User: The target is a DUF2384 domain-containing protein from Sphingomonadaceae.

Target sequence: MTGLQDEAHAALVDLAGRIMLTHDIDSDHAMRLLSIDRAEAEDMIHLGRLWSPVGVVRAERLRLFINILIRLEWRLNHDSRAIRHAMNLPLDALGGAAPADRFGGSLEDLRELRSAIDTVAAPTIKWWRVGH

Starting nanobody, numbered sequentially: QVQLVESVGGLVQPGDSLRLSCAASGPNFDRYSMAWFRQVPGKEREFVSHIYRGVLTFYADSVEGRFTISRDSAKRTVYLQMNTLAPEDTAAYYCAADSSRILLIGLASAYDSWGQGTLVTVSS

Predicted starting complex, target first:
């Protein structure tokens, strides 16, 4: 049954990369999430591929990552700057860690992060959006 | 460019199941992402479910575990299987398509094709 699973895993890689490209999210996050080097992370973001097999663990990490980013999109009105800011914003629900600090963590860390995103308020940081 | 036609909805009792279908016509069906939205009169359209590349499925928290989205590419049709229906699920249900190879799952303004809508009523 690997054909359908392979299609799903390839779609996860492709979608995660496209979300990162859309919001100009730093490749460092993919490097931490998947334990891959920058060259492979850049290929994921720009070409939608990983060099090595995805596997069950990476697939679950990608699914959680996608879920986290989509929740941020919805809460932050799809504003890329707000999304990037929120990824580095310490949250009380994470004991003062920022979301980006958890991408290299365990699956449990990622699940806790997914839940913590529900505490991200609509942007109250209006002053940094006035930009240029 | 793509035209979407939903199946007839219905009147059901709480706890019942209902399956909606959305037939798509037009070129490039395999390239579209497809979604279901619903709307209660006087409120904004609410995201229900999305299927990306025919294999990745996404659900609003309120329907996860009860609703299942699927696609039959040969029939050019997307389905929404709705189980354990409750009065809160009463709404007009809309099929939507996104031809932009999309990055904005669940945002209604990102979908460029819409069906006419079909009413699902769950009596109390």
């Amino acid at each position: 049954m690997t054909g359908l699973q392979d299609e799903a895993h390839a779609a996860l890689v492709d979608l995660a990369g496209r979300i990162m490209l859309t919001h100009d999210i730093d490749s460092d996050h993919a490097m931490r999430l998947l334990s891959i080097d920058r060259a492979e992370a850049e290929d994921m973001i720009h070409l939608g591929r990983l060099w090595s097999p995805v596997g069950v663990v990476r697939a679950e990490r990608l699914r959680l990552f996608i879920n986290i980013l989509i929740r941020l999109e919805w809460r932050l009105n799809h504003d890329s700057r707000a999304i990037r800011h929120a990824m580095n914003l310490p949250l009380d629900a994470l004991g003062g860690a920022a979301p980006a600090d958890r991408f290299g963590g365990s699956l449990e860390d990622l699940r806790e992060l997914r839940s913590a995103i529900d505490t991200v308020a609509a942007p109250t940081i209006k002053w940094w959006r006035v930009g240029h | 460019q793509v035209q979407l036609v939903e199946s007839v909805g219905g009147l059901v009792q709480p706890g019942d199941s209902l399956r909606l279908s959305c037939a798509a016509s037009g070129p490039n069906f395999d390239r579209y992402s497809m979604a279901w939205f619903r709307q209660v009169p006087g409120k904004e359209r609410e995201f229900v479910s999305h299927i990306y590349r025919g294999v990745l499925t996404f659900y609003a928290d309120s329907v996860e575990g009860r609703f299942t989205i699927s696609r039959d590419s040969a029939k050019r049709t997307v389905y929404l299987q709705m189980n354990t229906l409750a009065p809160e699920d009463t709404a007009a249900y809309y099929c939507a398509a996104d031809s932009s190879r999309i990055l904005l799952i669940g945002l209604a303004s990102a979908y460029d094709s819409w069906g006419q809508g079909t009413l699902v009523t769950v009596s109390s």

Expert: Every structure and outcome here is a model's prediction, not a laboratory measurement.

User: What do the binder mutations F58M and L107Q do?

Expert: They make the design less likely to bind, by the model. In CDR2, Phe58 rests against the target's Leu15, Ile66 and Ile70, whereas Met58 reaches only Ile70. In CDR3, Gln107 adds a hydrogen bond to target His78 and touches Trp74, but the binder shifts and its framework Phe47 leaves Trp74. The lost hydrophobic packing may outweigh the new bond. The starting design remains the template.

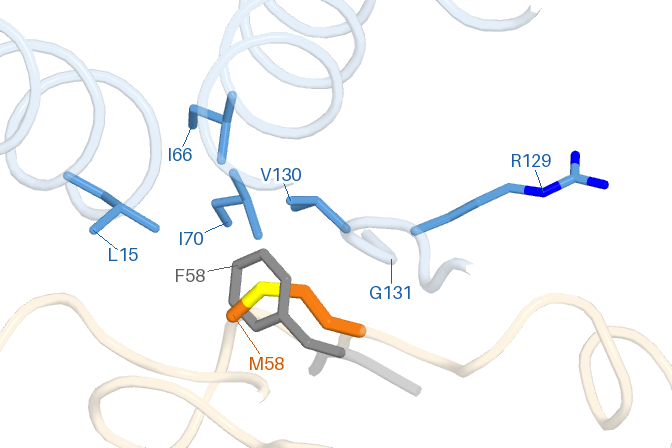
F58M near target Leu15, Ile66 and Ile70, with the old side chain gray, the new one orange and target residues blue. Each close-up shows one of several predicted models, with close polar atoms joined by dashes; the description keeps to bonds found in a majority of the models.

User: What about I102D with I105F, in CDR3?

Expert: Predicted binding is about the same, so the template stays. Ile102 has no stable contact, and Asp102 only grazes target Arg18. As the pose shifts, Phe105 keeps target Leu15 and adds Ile70, but loses Ile105's backbone hydrogen bond to target Trp74. Gain and loss may cancel.

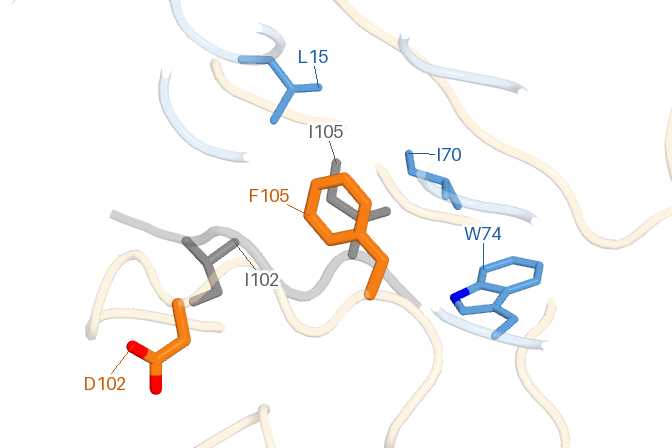
I105F and I102D, with target Leu15, Ile70 and Trp74.

User: And I102W alone?

Expert: It is about as likely to bind, by the model, and is not kept. Tryptophan reaches target Leu21 and Thr22, where isoleucine has no lasting contact. The contacts don't explain why this brings no benefit.

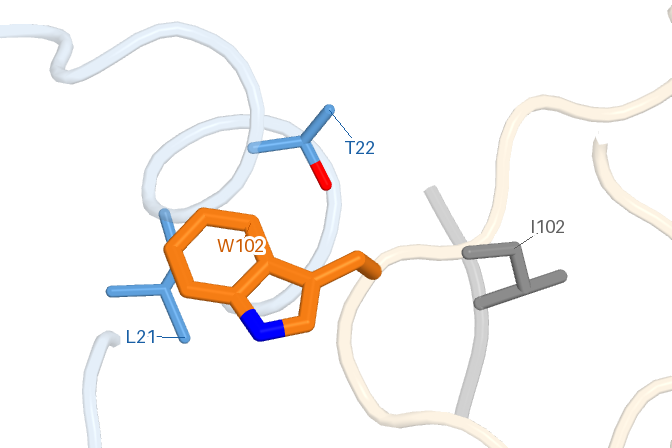
I102W beside target Leu21 and Thr22, with the old binder laid onto the new pose.

User: How do Y52S and G106V fare?

Expert: This variant is expected to be a much weaker binder, and is dropped. In the template, CDR2's Tyr52 hydrogen-bonds to target Asp14 and Arg18 and leans on Leu15, while CDR3's Gly106 skims target Trp74. The model cannot place the variant reliably. Serine may be too short to replace the ring, or valine may strain the loop.

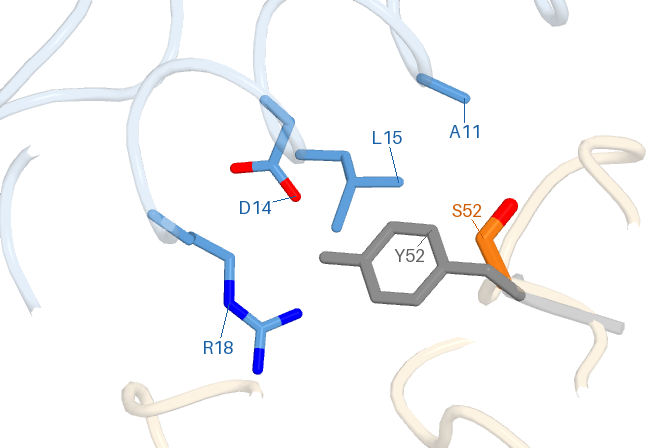
Y52S with target Ala11, Asp14, Leu15 and Arg18.

User: What happens with L56K and L103F?

Expert: Binding becomes far less likely, by the model, and the template is unchanged. CDR2's Leu56 sits on a hydrophobic helix face formed by target Ala11, Leu12 and Leu15, and CDR3's Leu103 lies against target Arg18. No trustworthy pose emerges for the variant. Burying lysine's charge on that face is plausibly costly, though phenylalanine's bulk could also matter.

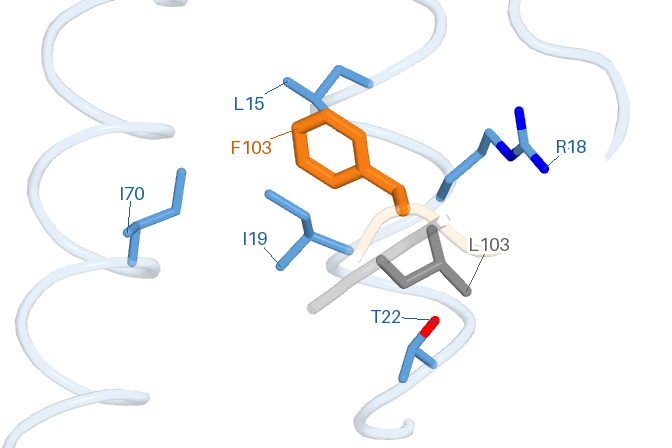
L103F laid onto the template's pose, near target Leu15, Arg18, Ile19 and Thr22.

User: What does Y52W give?

Expert: An expected weaker binder, so Tyr52 stays. Tryptophan contacts target Ala11, Asp14, Leu15 and Arg18 and hydrogen-bonds to Ala11's backbone, but gives up tyrosine's bonds to Asp14 and Arg18. Broader packing seems a poor substitute for those polar partners.

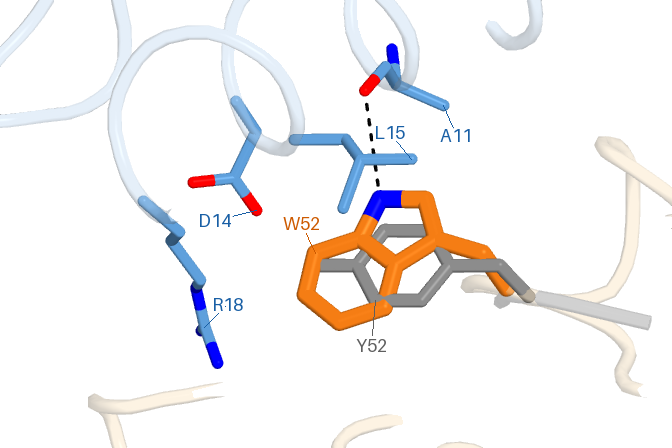
Y52W with target Ala11, Asp14, Leu15 and Arg18.

User: And L56Y?

Expert: It is less likely to bind, by the model, and is set aside. Tyr56 keeps target Ala11 and Leu12 and hydrogen-bonds to Ala8's backbone, but loses Leu15. The binder moves, gaining some contacts elsewhere while its Phe58 leaves target Ile66. Leucine probably fits this patch better than a long, rigid ring.

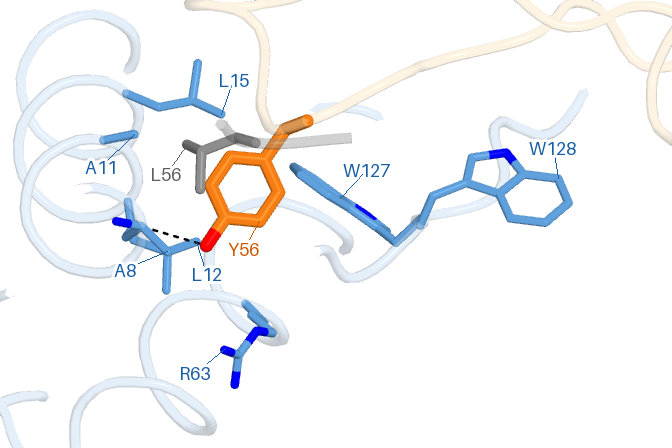
L56Y near target Ala8, Ala11, Leu12 and Leu15.

User: How does I105G compare?

Expert: It is expected to be a weaker binder, so the template keeps Ile105. Isoleucine touches target Leu15 and makes a backbone hydrogen bond to Trp74, and glycine holds neither. The shifted pose also brings binder Arg53 near the similarly charged target Arg18. Since phenylalanine appears tolerated at 105, a hydrophobic side chain may be what anchors the loop.

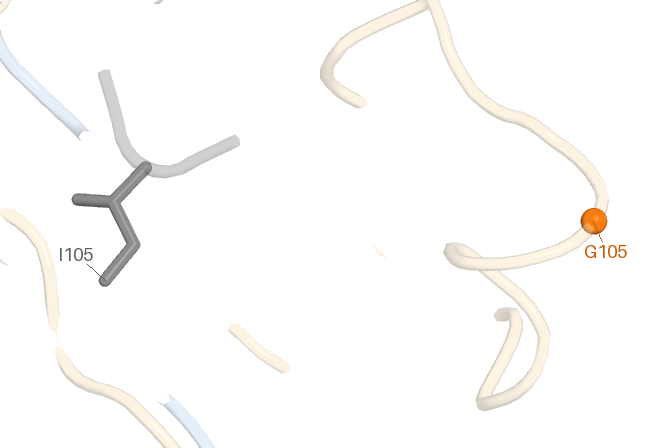
I105G, with the old binder laid onto the new pose.

User: What about Y52L?

Expert: The model rates it less likely to bind, and it is discarded. Leucine preserves the contact with target Leu15, but its side chain cannot hydrogen-bond to Asp14 or Arg18. As with tryptophan, this suggests that position 52 needs more than packing.

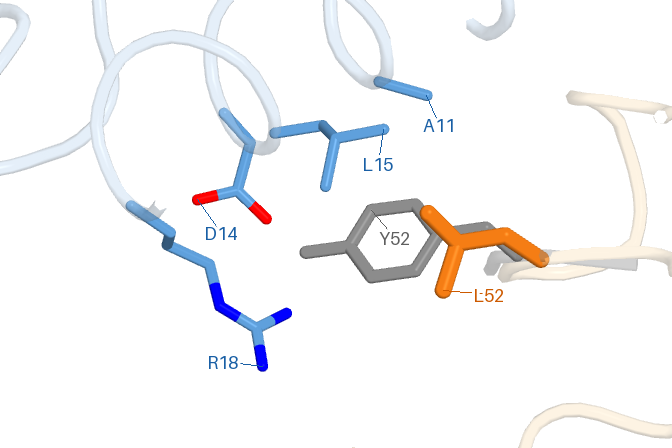
Y52L with target Ala11, Asp14, Leu15 and Arg18.

User: What comes of the step with S100V and G106Y, in CDR3?

Expert: Expected binding is essentially unchanged, and neither is kept. Val100 loses serine's faint touch on target Arg18. Where glycine only brushes target Trp74, Tyr106 lies against Ile70 and Trp74 and hydrogen-bonds to His78 and the backbones of Glu73 and Trp74. However, the binder shifts and its Leu56 comes off target Leu15, perhaps offsetting those gains.

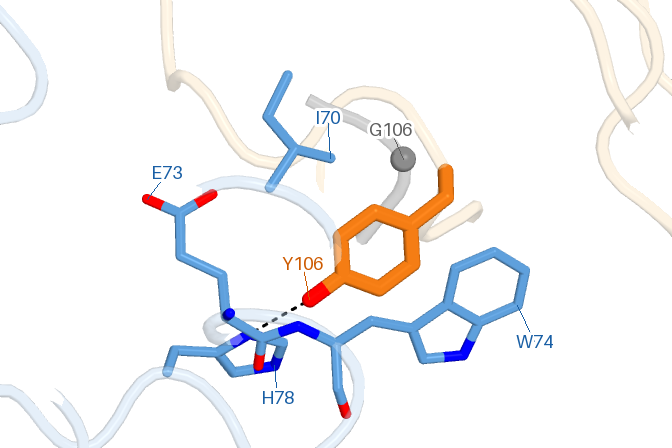
G106Y with target Ile70, Glu73, Trp74 and His78.

User: And Y52H with L104E?

Expert: This design is expected to be a much stronger binder, and becomes the template. His52 loses tyrosine's hydrogen bond to target Arg18 but keeps the one to Asp14, nestling against Ala11, Leu15 and Arg18. In CDR3, Leu104 touches only target His78. Glu104 hydrogen-bonds to it and also reaches Thr22 and His23, despite the target's negatively charged Glu73 nearby.

The pose shifts, and binder Arg101 gains hydrogen bonds to the backbones of target Met44 and His46, while binder Phe47 and Phe58 lose target Trp74 and Ile66, respectively. The wider polar network may explain the gain, but neither mutation can be credited alone.

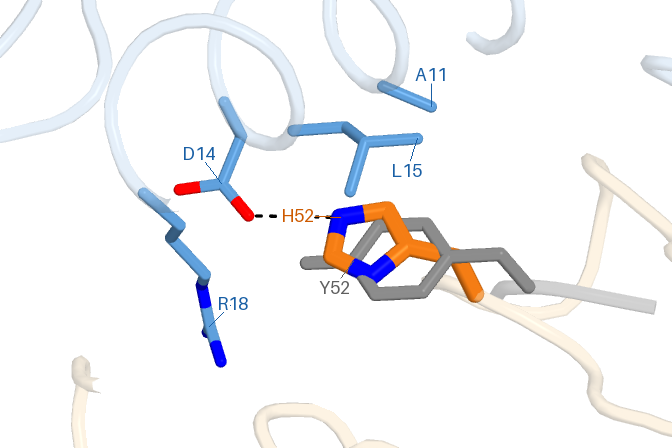
Y52H with target Ala11, Asp14, Leu15 and Arg18.

User: What does R31K do, in CDR1?

Expert: It leaves the design about as likely to bind, by the model, so Arg31 stays. Both side chains are positive and only graze target Arg18, which suggests a peripheral position.

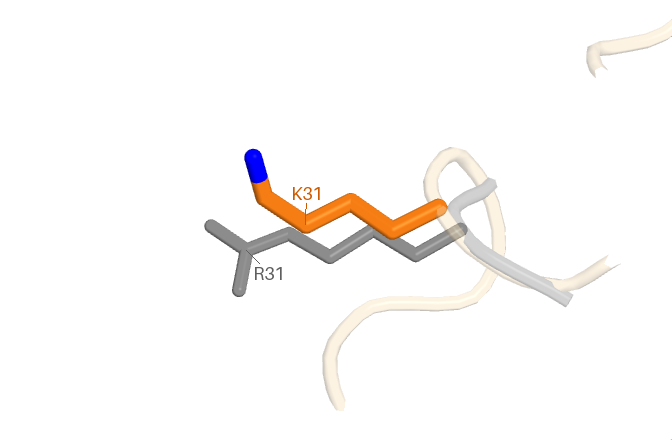
R31K on the binder.

User: How about I102L with L103I?

Expert: The pair is more likely to bind, by the model, and both join the template. Leu102 covers target Leu21 and Thr22, as Ile102 does in the current pose. Ile103 keeps leucine's contacts with target Leu15 and Arg18 and its backbone hydrogen bond to Thr22, and adds Ile19, although binder Arg101 stops packing against target His46. Isoleucine's branching may suit this helix face better, but the step doesn't separate the mutations.

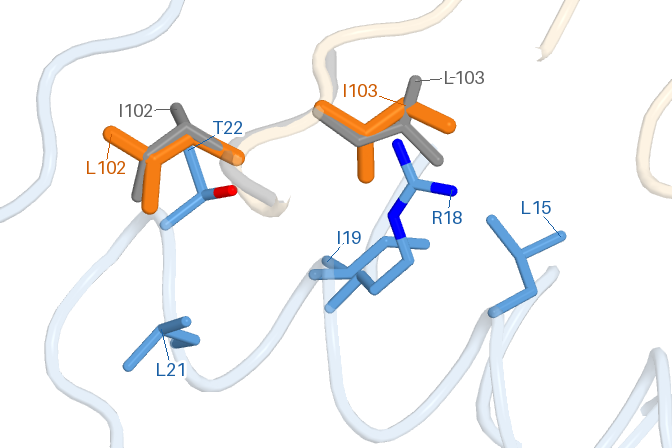
L103I and I102L with target Leu15, Arg18, Ile19, Leu21 and Thr22.

User: What about L56F and R101S?

Expert: A much weaker binder is expected, and both are rejected. The variant has no dependable pose. In the template, Arg101 forms a salt bridge with target Asp14, lies along Arg18 and Leu21, and hydrogen-bonds to the backbones of Met44, Ile45 and His46. Serine is presumably too short to span these. Phe56 may also fit poorly where leucine covers target Ala11, Leu12 and Leu15.

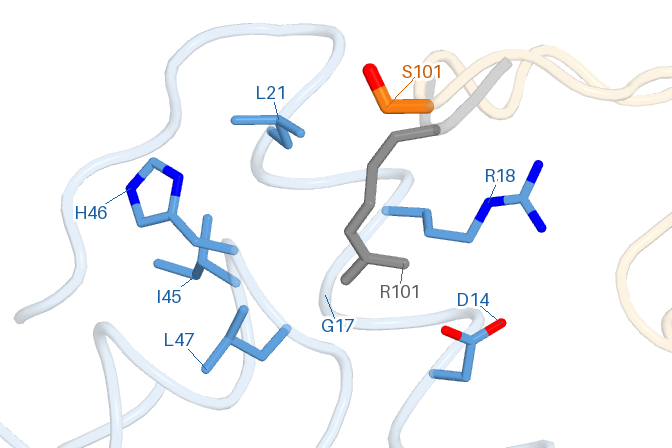
R101S laid onto the template's pose, near target Asp14, Arg18, Leu21, Ile45 and His46.

User: And D98I, in CDR3?

Expert: It is expected to be a stronger binder, and is carried forward. Asp98 forms a salt bridge with target Arg18, which Ile98 scarcely reaches, but binder Arg101 now settles against target His46 and Leu47. Salt bridges carry a cost in stripping water from their charges, so this one may be worth less than a better-seated loop.

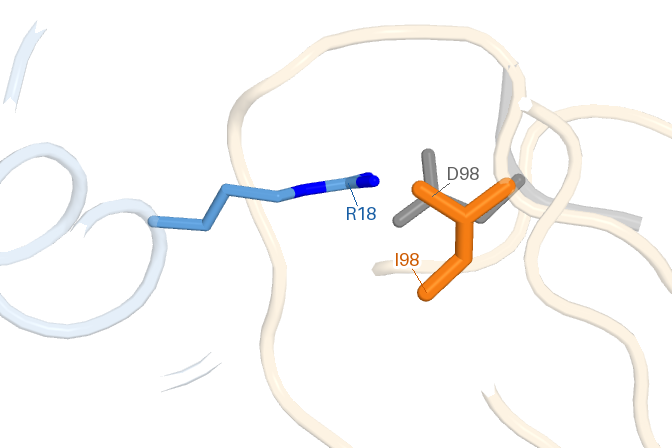
D98I with target Arg18.

User: Which design is best overall, and what does this target want?

Expert: The best carries Y52H, D98I, I102L, L103I and L104E. Its interface is confidently predicted, and it is expected to be a much stronger binder than the start.

Final sequence: QVQLVESVGGLVQPGDSLRLSCAASGPNFDRYSMAWFRQVPGKEREFVSHIHRGVLTFYADSVEGRFTISRDSAKRTVYLQMNTLAPEDTAAYYCAAISSRLIEIGLASAYDSWGQGTLVTVSS

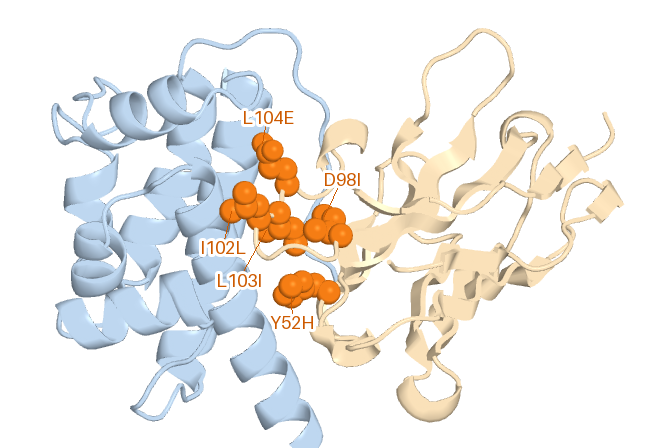
The final complex, with the target pale blue, the binder pale orange and mutated side chains as orange spheres.

The predictions favor hydrophobic cover around target Leu15, supplied by binder Leu56, Phe58, Ile103 and Ile105, with Leu102 over target Leu21 and Thr22. They also favor partners for target Asp14: a compact hydrogen-bonding ring at binder position 52, and arginines at 53 and 101, the latter also reaching the target backbone at Met44 to His46. Glutamate at 104, favored alongside His52, gives target His78 a polar partner.

They disfavor losing position 52's bond to target Asp14, glycine at 105 and tyrosine at 56. Paired mutations also cast suspicion on lysine or phenylalanine at 56, methionine at 58 and serine at 101. Extra contacts from large aromatics at 102 or 106 bring no predicted gain in the variants tried, and at 98 isoleucine is preferred to a salt-bridging aspartate.